# Fitting a helical minibinder to a DUF1795 domain-containing protein

A binder for this site on the DUF1795 domain-containing protein from Morganellaceae faces a mixed surface. Hydrophobic side chains from the target's strands and a helix lie among polar groups, which need new partners if binding displaces their water. All structures and effects on binding described here are computed predictions, not measurements.

Target sequence: MNNTHDLAPFHFNQGSVMLPASWQDASILVLNSQDEKNGTSFTVSRDNLPWGLAFSQFAEREMTAISKQLKDYEAITHESGELNNFETETFEFRWRAPSGPVHQLMLLLNVPEQVLIFTGTCQGEMTATQREQMLAMMATFQPRDGQTDNG

Starting binder, 64 residues: MSRRERILRRLERILNEYGIYLYEDFSDLGLSDEDLEELVDLIEKSSNSLIAKLIIAAIFAANQ

Structure prediction before any mutation:
């Protein structure tokens, strides 16, 4: 047996590479809409759920930190739920960046071994239509399941 | 090196940690030097990575 223990496939749109277990994906996916009047972005990022901390407690802790650091932070909505049998916590809030008001809709998703974070962002006001579009995009999430070995 | 170039190099360093590569013409951001520097300062001062990610999302929203 050679020294390939701890190698695992890392998947991306074009395929996969084999990486040692010590390598972690630190990337953020950033998308912008070409069609919106105000600036928008949709991002996918990751965080780690500390061992022994319940997902809802993690979410509350993170939102407490955010509310203390972001200027003029204003909570709008918060909903707990499920998506594809994974726990979710969805936060909607506004704050003031130097560039002006920012409206964000953030969905935390408790997946195996990590927290996935979907964030819809609008510069200025997020309209009801934009909010529904952001939520609809997040709701299409499908995990890569056990058939990854075939793909 | 200009003030804007120094700010953009700081931002590029941060973004590269997240796998985001800036094109040469990224200097055409719709943000002033002052606003961009304050956002970059905010990222560098953030208490955790989630706050940084929210600010990065806001920078890209403003860049349209």
């Amino acid at each position: 047996m050679n020294n390939t223990h701890d190698l695992a496939p890392f998947h991306f749109n074009q395929g996969s590479v084999m990486l040692p277990a010590s390598w972690q994906d630190a990337s953020i996916l950033v998308l912008n809409s070409q069609d919106e009047k105000n600036g928008t972005s949709f991002t996918v990022s990751r965080d780690n759920l500390p061992w022994g901390l319940a997902f809802s407690q993690f979410a509350e802790r993170e939102m407490t930190a955010i509310s203390k650091q972001l200027k003029d932070y204003e909570a709008i909505t918060h909903e707990s739920g499920e998506l594809n049998n994974f726990e979710t916590e969805t936060f909607e809030f506004r704050w003031r960046a130097p560039s002006g008001p920012v409206h964000q809709l953030m969905l935390l998703l408790n997946v195996p071994e990590q927290v996935l974070i979907f964030t819809g962002t609008c510069q200025g006001e997020m309209t009801a239509t934009q909010r529904e579009q952001m939520l609809a995009m997040m709701a299409t999430f499908q995990p890569r399941d056990g058939q990854t070995d075939n793909g | 090196m200009s003030r804007r170039e120094r700010i953009l190099r700081r931002l590029e360093r941060i973004l590269n940690e997240y796998g985001i590569y800036l094109y040469e013409d990224f200097s055409d951001l719709g943000l002033s030097d002052e606003d961009l520097e304050e956002l970059v300062d905010l990222i560098e001062k953030s208490s955790n990575s989630l706050i940084a990610k929210l600010i990065i999302a806001a920078i890209f929203a403003a860049n349209q």

The binder's third helix supplies most of the interface, with Leu50, Ile51, Leu54 and Ile55 covering a patch that includes target Ile66, Phe93, Trp95 and Met106. Its second helix meets the target loop at Pro98. Each variant below edits the current lead, the best binder so far.

## Glu38→Arg and Ala61→Val

In short, this pair is predicted to bind worse. In the lead, Glu38 on helix 2 rests against target Pro98, and Ala61 on helix 3 against target Thr40 and Thr121. The variant cannot be placed reliably, and either the charge reversal or the added bulk could be responsible.

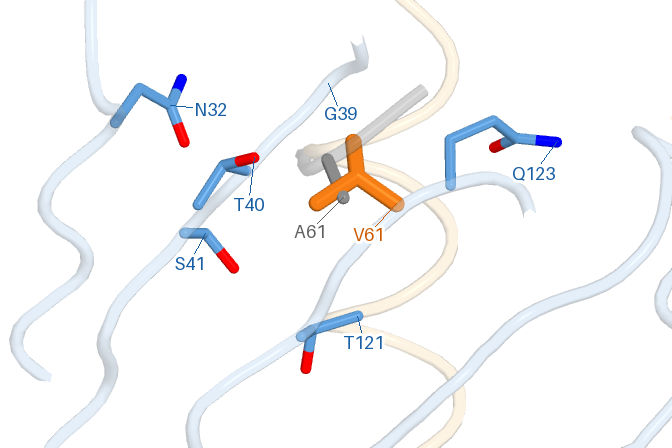
Ala61→Val near target Thr40, Ser41 and Thr121, with the old side chain gray, the new one orange and target residues blue. Throughout, dashed lines are the polar contacts of just the one model drawn; some don't hold up in repeat predictions, and the text doesn't count them.

## Ser49→Asn

If tested, Ser49→Asn should come out about level with the current lead. This helix 3 serine only grazes target Asp47, and asparagine finds no lasting partner, suggesting that the position contributes little. Serine stays.

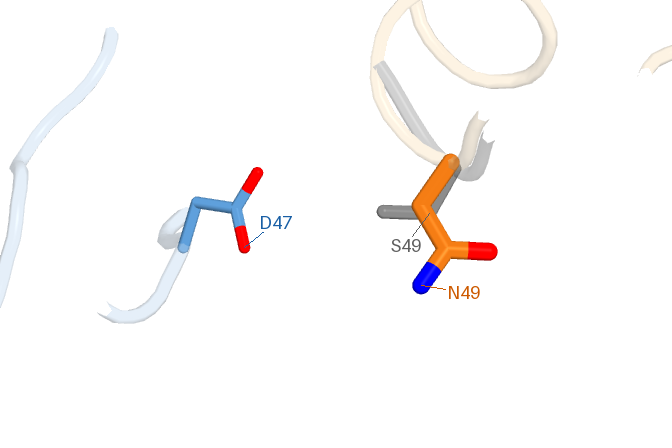
Ser49→Asn beside target Asp47.

## Tyr18→Phe

Given Tyr18→Phe, the model expects essentially unaltered binding. Tyr18, in helix 1, lies against target Ile28, and their backbones share a hydrogen bond. Phenylalanine keeps neither interaction, but binder Tyr21 now meets target Ala26, perhaps compensating. The edit is not kept.

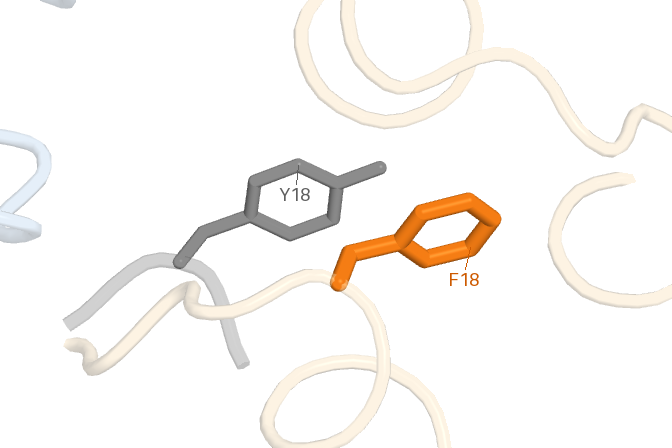
Tyr18→Phe, with the old binder overlaid on the new pose and no target residue near enough to draw.

## Leu50→Ser and Ile55→Lys

For this variant, predicted binding strength shrinks sharply. Leu50 originally contacts target Glu62, Ile66, Met106 and Ile117, while Ile55 covers target Trp95. With both made polar, no dependable binding arrangement emerges. Lost hydrophobic burial is a plausible cause, though the edits cannot be judged separately.

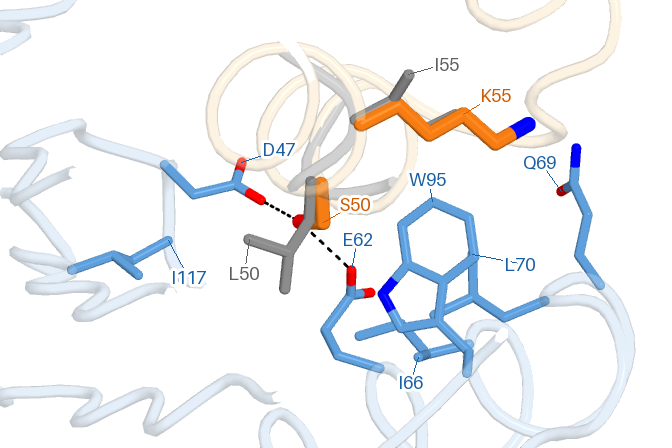
Leu50→Ser and Ile55→Lys among target Glu62, Ile66, Trp95 and Ile117.

## Ile51→Phe

The verdict on Ile51→Phe is worse predicted binding. Isoleucine fits against Ala65, Ile66 and Gln69 on the target helix, whereas the variant's placement is uncertain. A rigid aromatic ring may be too large for this junction between helices.

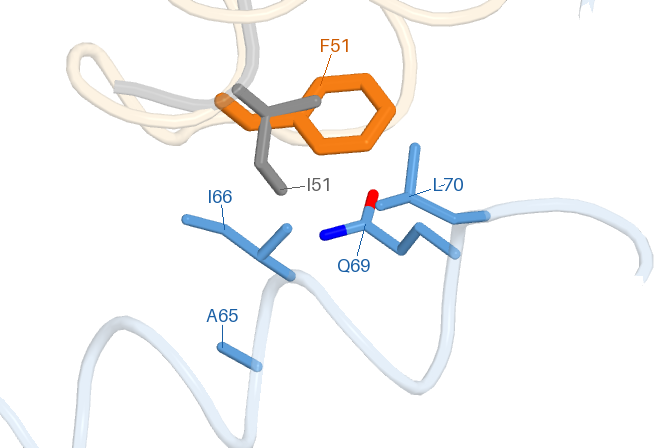
Ile51→Phe beside target Ala65, Ile66, Gln69 and Leu70.

## Asn48→Thr

Asn48→Thr is predicted to come out ahead of the current lead. Asparagine, in the loop before helix 3, hydrogen-bonds to target Glu62. Threonine preserves that bond and also nestles against the glutamate, probably because it carries a methyl group beside its hydroxyl. This variant becomes the current lead.

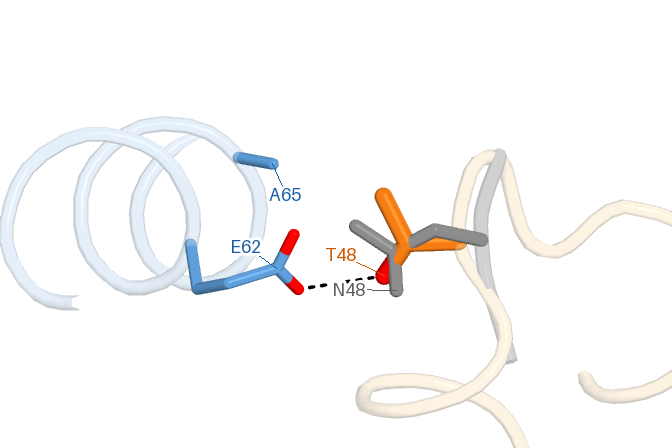
Asn48→Thr beside target Glu62 and Ala65.

## Ala58→Val and Phe60→Leu

With these helix 3 edits, the model expects improved binding. Val58 retains alanine's contacts with target Trp95 and Val102 while offering more nonpolar surface. Leu60 stays against target Val30, although phenylalanine's backbone hydrogen bond to target Asn32 disappears. A closer fit at either position could explain the gain, and both edits join Thr48 in the current lead.

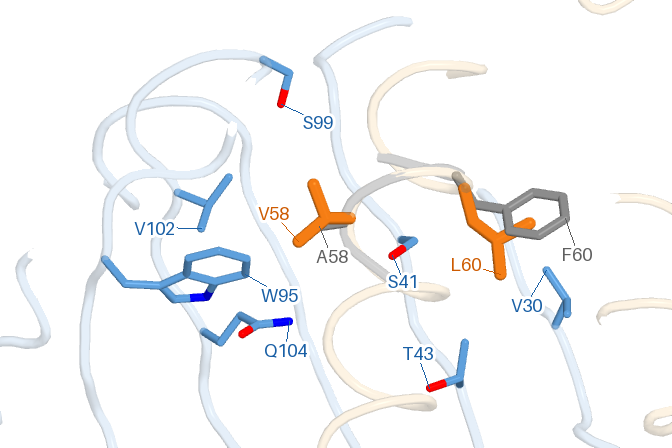
Ala58→Val and Phe60→Leu near target Val30, Trp95 and Val102.

## Tyr18→Asn

For the Tyr18→Asn variant, computed binding strength falls. The packing and backbone hydrogen bond with target Ile28 give way to a glancing contact with target Ala26. Phenylalanine loses the same interactions without penalty, so the difference may be that no substantial new contact appears here.

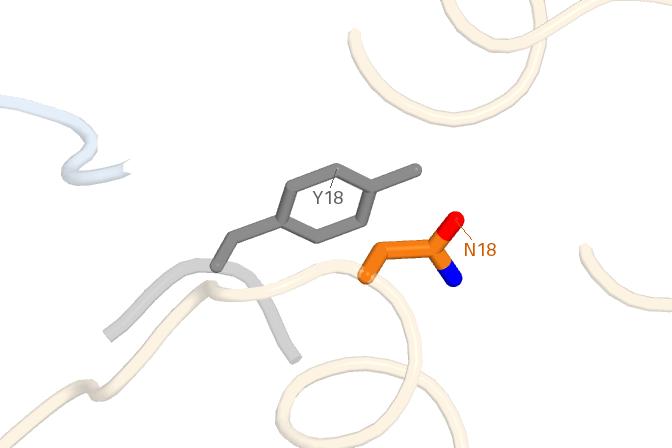
Tyr18→Asn, with the old binder overlaid on the new pose and no target residue near enough to draw.

## Ser47→Asp

In brief, Ser47→Asp is predicted to bind far worse. In the current lead, this loop serine hydrogen-bonds to target Gln69 through both backbone and side chain. Aspartate scarcely reaches that glutamine, and binder Leu42 loses contact with target Pro98. The site appears to suit a small hydroxyl better than a carboxylate, which cannot donate a hydrogen bond.

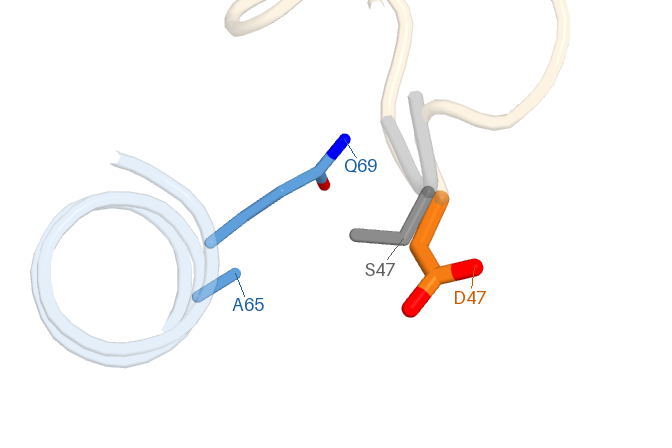
Ser47→Asp beside target Ala65 and Gln69.

## Leu42→Glu

If tested, Leu42→Glu is expected to fall behind the current lead. This helix 2 position trades nonpolar contact with target Pro98 for backbone and side-chain hydrogen bonds to target Gln69. That glutamine also gains a bond from binder Ser46 but loses one from Ser47. The new bonds, which compete with water, apparently do not repay the losses.

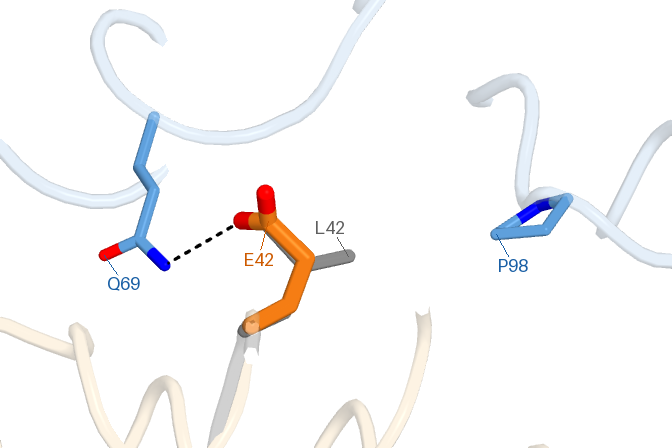
Leu42→Glu with target Gln69 and Pro98.

## Leu50→Thr and Ala61→Tyr

Given this pair, the model expects greatly diminished binding. The lead sets Leu50 against target Glu62, Met106 and Ile117, and Ala61 against target Thr40 and Thr121. The variant has no trustworthy docked structure. Threonine may underfill its site, tyrosine may crowd its own, or both.

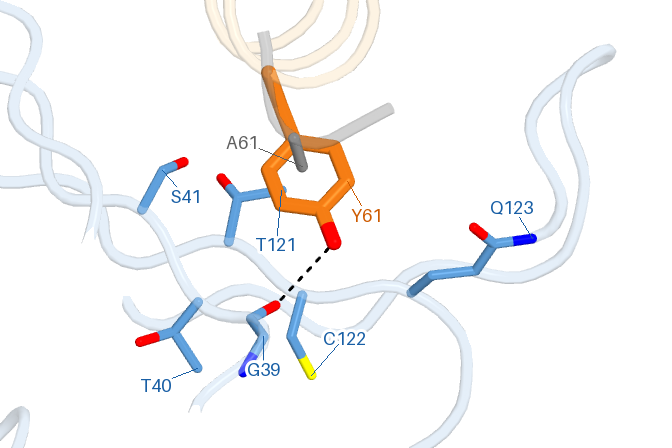
Ala61→Tyr near target Thr40, Thr121 and Gln123.

## Leu39→Arg and Gln64→Arg

For this double variant, predicted binding strength drops steeply. Beforehand, Leu39 on helix 2 touches target Pro98, and the terminal Gln64 touches target Asn32 and Thr40. Afterward, the binder's position is unresolved. A long, charged side chain could be disruptive at either place.

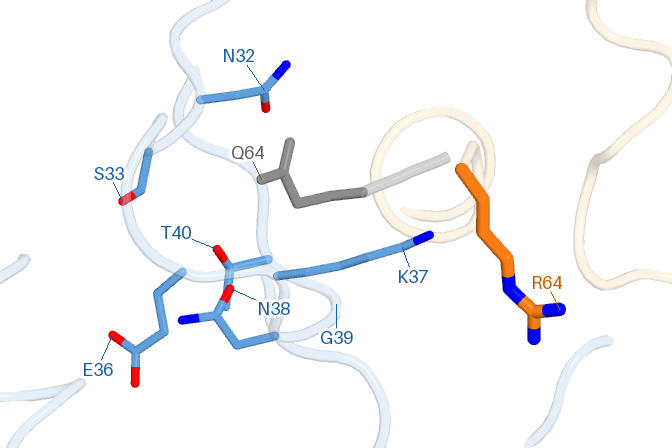
Gln64→Arg near target Asn32, Gly39 and Thr40, with the variant overlaid on the earlier design's pose.

## Asp35→Leu

The short answer for Asp35→Leu is that predicted binding weakens. On helix 2, leucine extends aspartate's contact with target Pro98 to Ser99, and binder Leu42 gains target Trp95. Meanwhile, binder Tyr18 and Ile20 leave target Ile28 and Val30, respectively. The binder seems to shift, though these exchanges alone do not explain the decline.

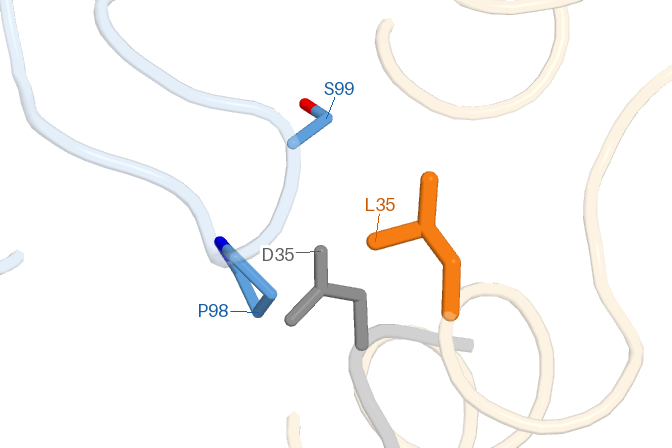
Asp35→Leu beside target Pro98 and Ser99.

## Leu60→Tyr

Leu60→Tyr is predicted to finish far behind the current lead. Tyrosine still meets target Val30, but binder Tyr18 and Ile20 lose their partners, while binder Tyr21 and Leu42 gain target Ala26 and Trp95. The larger, hydroxyl-bearing ring may fit poorly against the target strand.

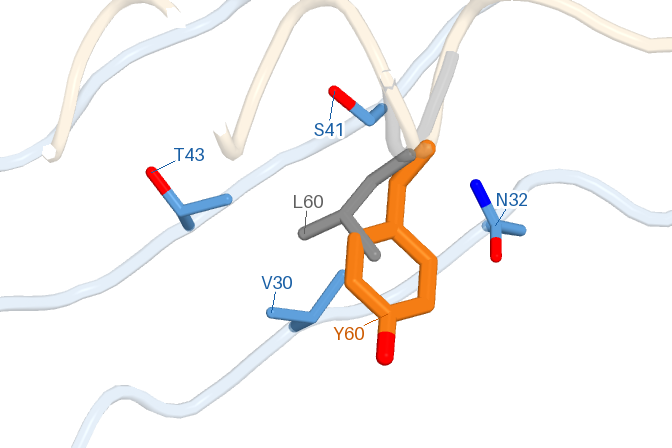
Leu60→Tyr among target Val30, Asn32, Ser41 and Thr43.

## Glu17→Ser and Leu60→Val

With these edits, expected binding is much diminished. Position 17 in helix 1 only brushes target Ala26, before and after. Val60 keeps leucine's contact with target Val30 and adds target Ser41, so the contacts do not explain the result. Both new residues generally favor helices less than those they replace, which may contribute.

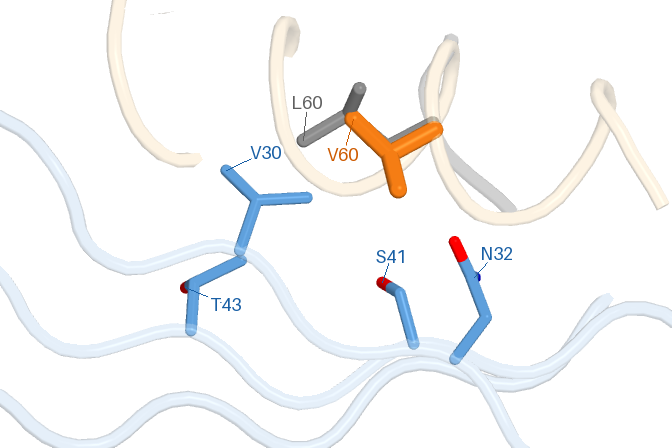
Leu60→Val among target Val30, Asn32, Ser41 and Thr43.

## Leu50→Phe and Gln64→Met

For this variant, modelled binding strength shrinks greatly. Phe50 keeps leucine's partners and adds target Ile66 and Leu108, but binder Thr48 loses its packing against target Glu62. Met64 gives up glutamine's contacts with target Asn32 and Thr40. Crowding by the ring or a loosened terminus could each be at fault.

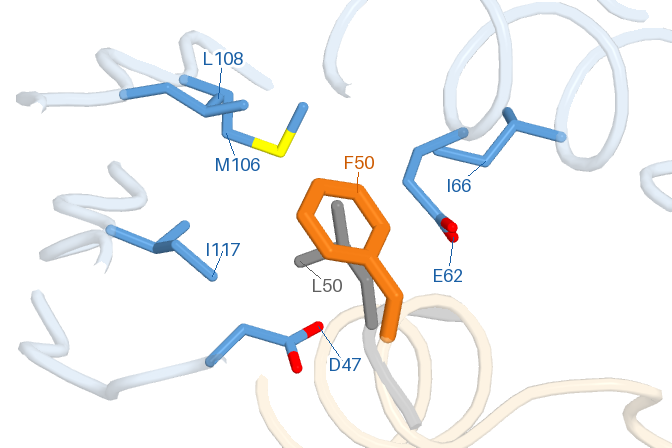
Leu50→Phe among target Glu62, Ile66, Met106, Leu108 and Ile117.

## Tyr18→Lys

In short, Tyr18→Lys is predicted to bind better. Lysine drops tyrosine's interactions with target Ile28 and has no persistent partner. Binder Tyr21 and Glu24 gain target Ala26 and Val30, while binder Ile20 leaves Val30 and Ala61 leaves target Thr121. The benefit is presumably indirect, perhaps through resettling of the loop after helix 1. The edit is kept.

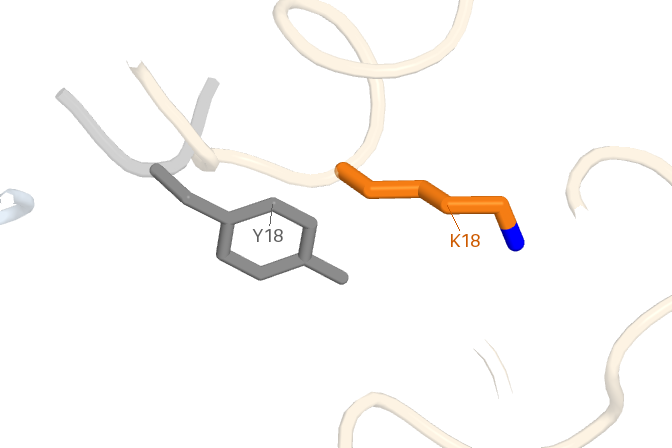
Tyr18→Lys, with the old binder overlaid on the new pose and no target residue near enough to draw.

## Tyr18→Lys, Asn48→Thr, Ala58→Val and Phe60→Leu together

The best design overall carries these four edits. It is predicted to bind far better than the starting binder, and its interface is modelled with confidence.

Final sequence: MSRRERILRRLERILNEKGIYLYEDFSDLGLSDEDLEELVDLIEKSSTSLIAKLIIAVILAANQ

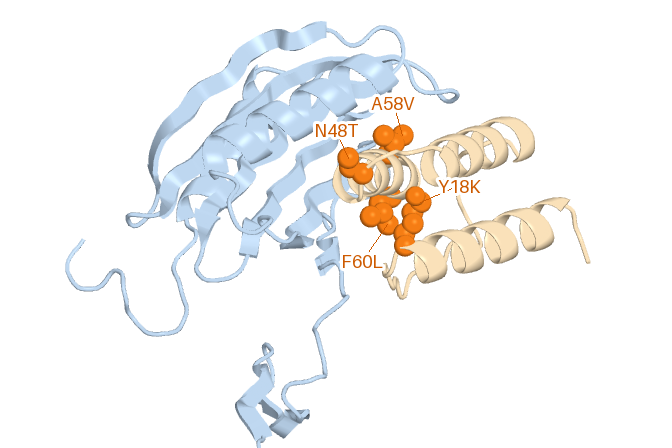
The whole final complex, with the target pale blue, the binder pale orange and side chains that differ from the start as orange spheres.

The predictions favor an aliphatic face on binder helix 3. Leu50 and Leu54 cover the patch around target Ile66 and Met106, Ile51 meets the target helix, Ile55 and Val58 meet target Trp95, and Leu60 meets target Val30. Binder Lys53, Leu54 and Ala57 add hydrogen bonds to target Arg46, Gln104 and Ser41, respectively.

At the rim, they favor small hydroxyl side chains, with Ser47 facing target Gln69 and Thr48 facing target Glu62, and leucines at binder positions 39 and 42 against target Pro98. Position 18 needs no direct contact, and lysine fares best of the residues tried.

They disfavor carboxylates at binder positions 42 and 47, phenylalanine at 51, tyrosine at 60, leucine at 35 and asparagine at 18. Replacing Leu50 or Gln64, or enlarging Ala61, also looks risky, although that evidence comes only from paired edits.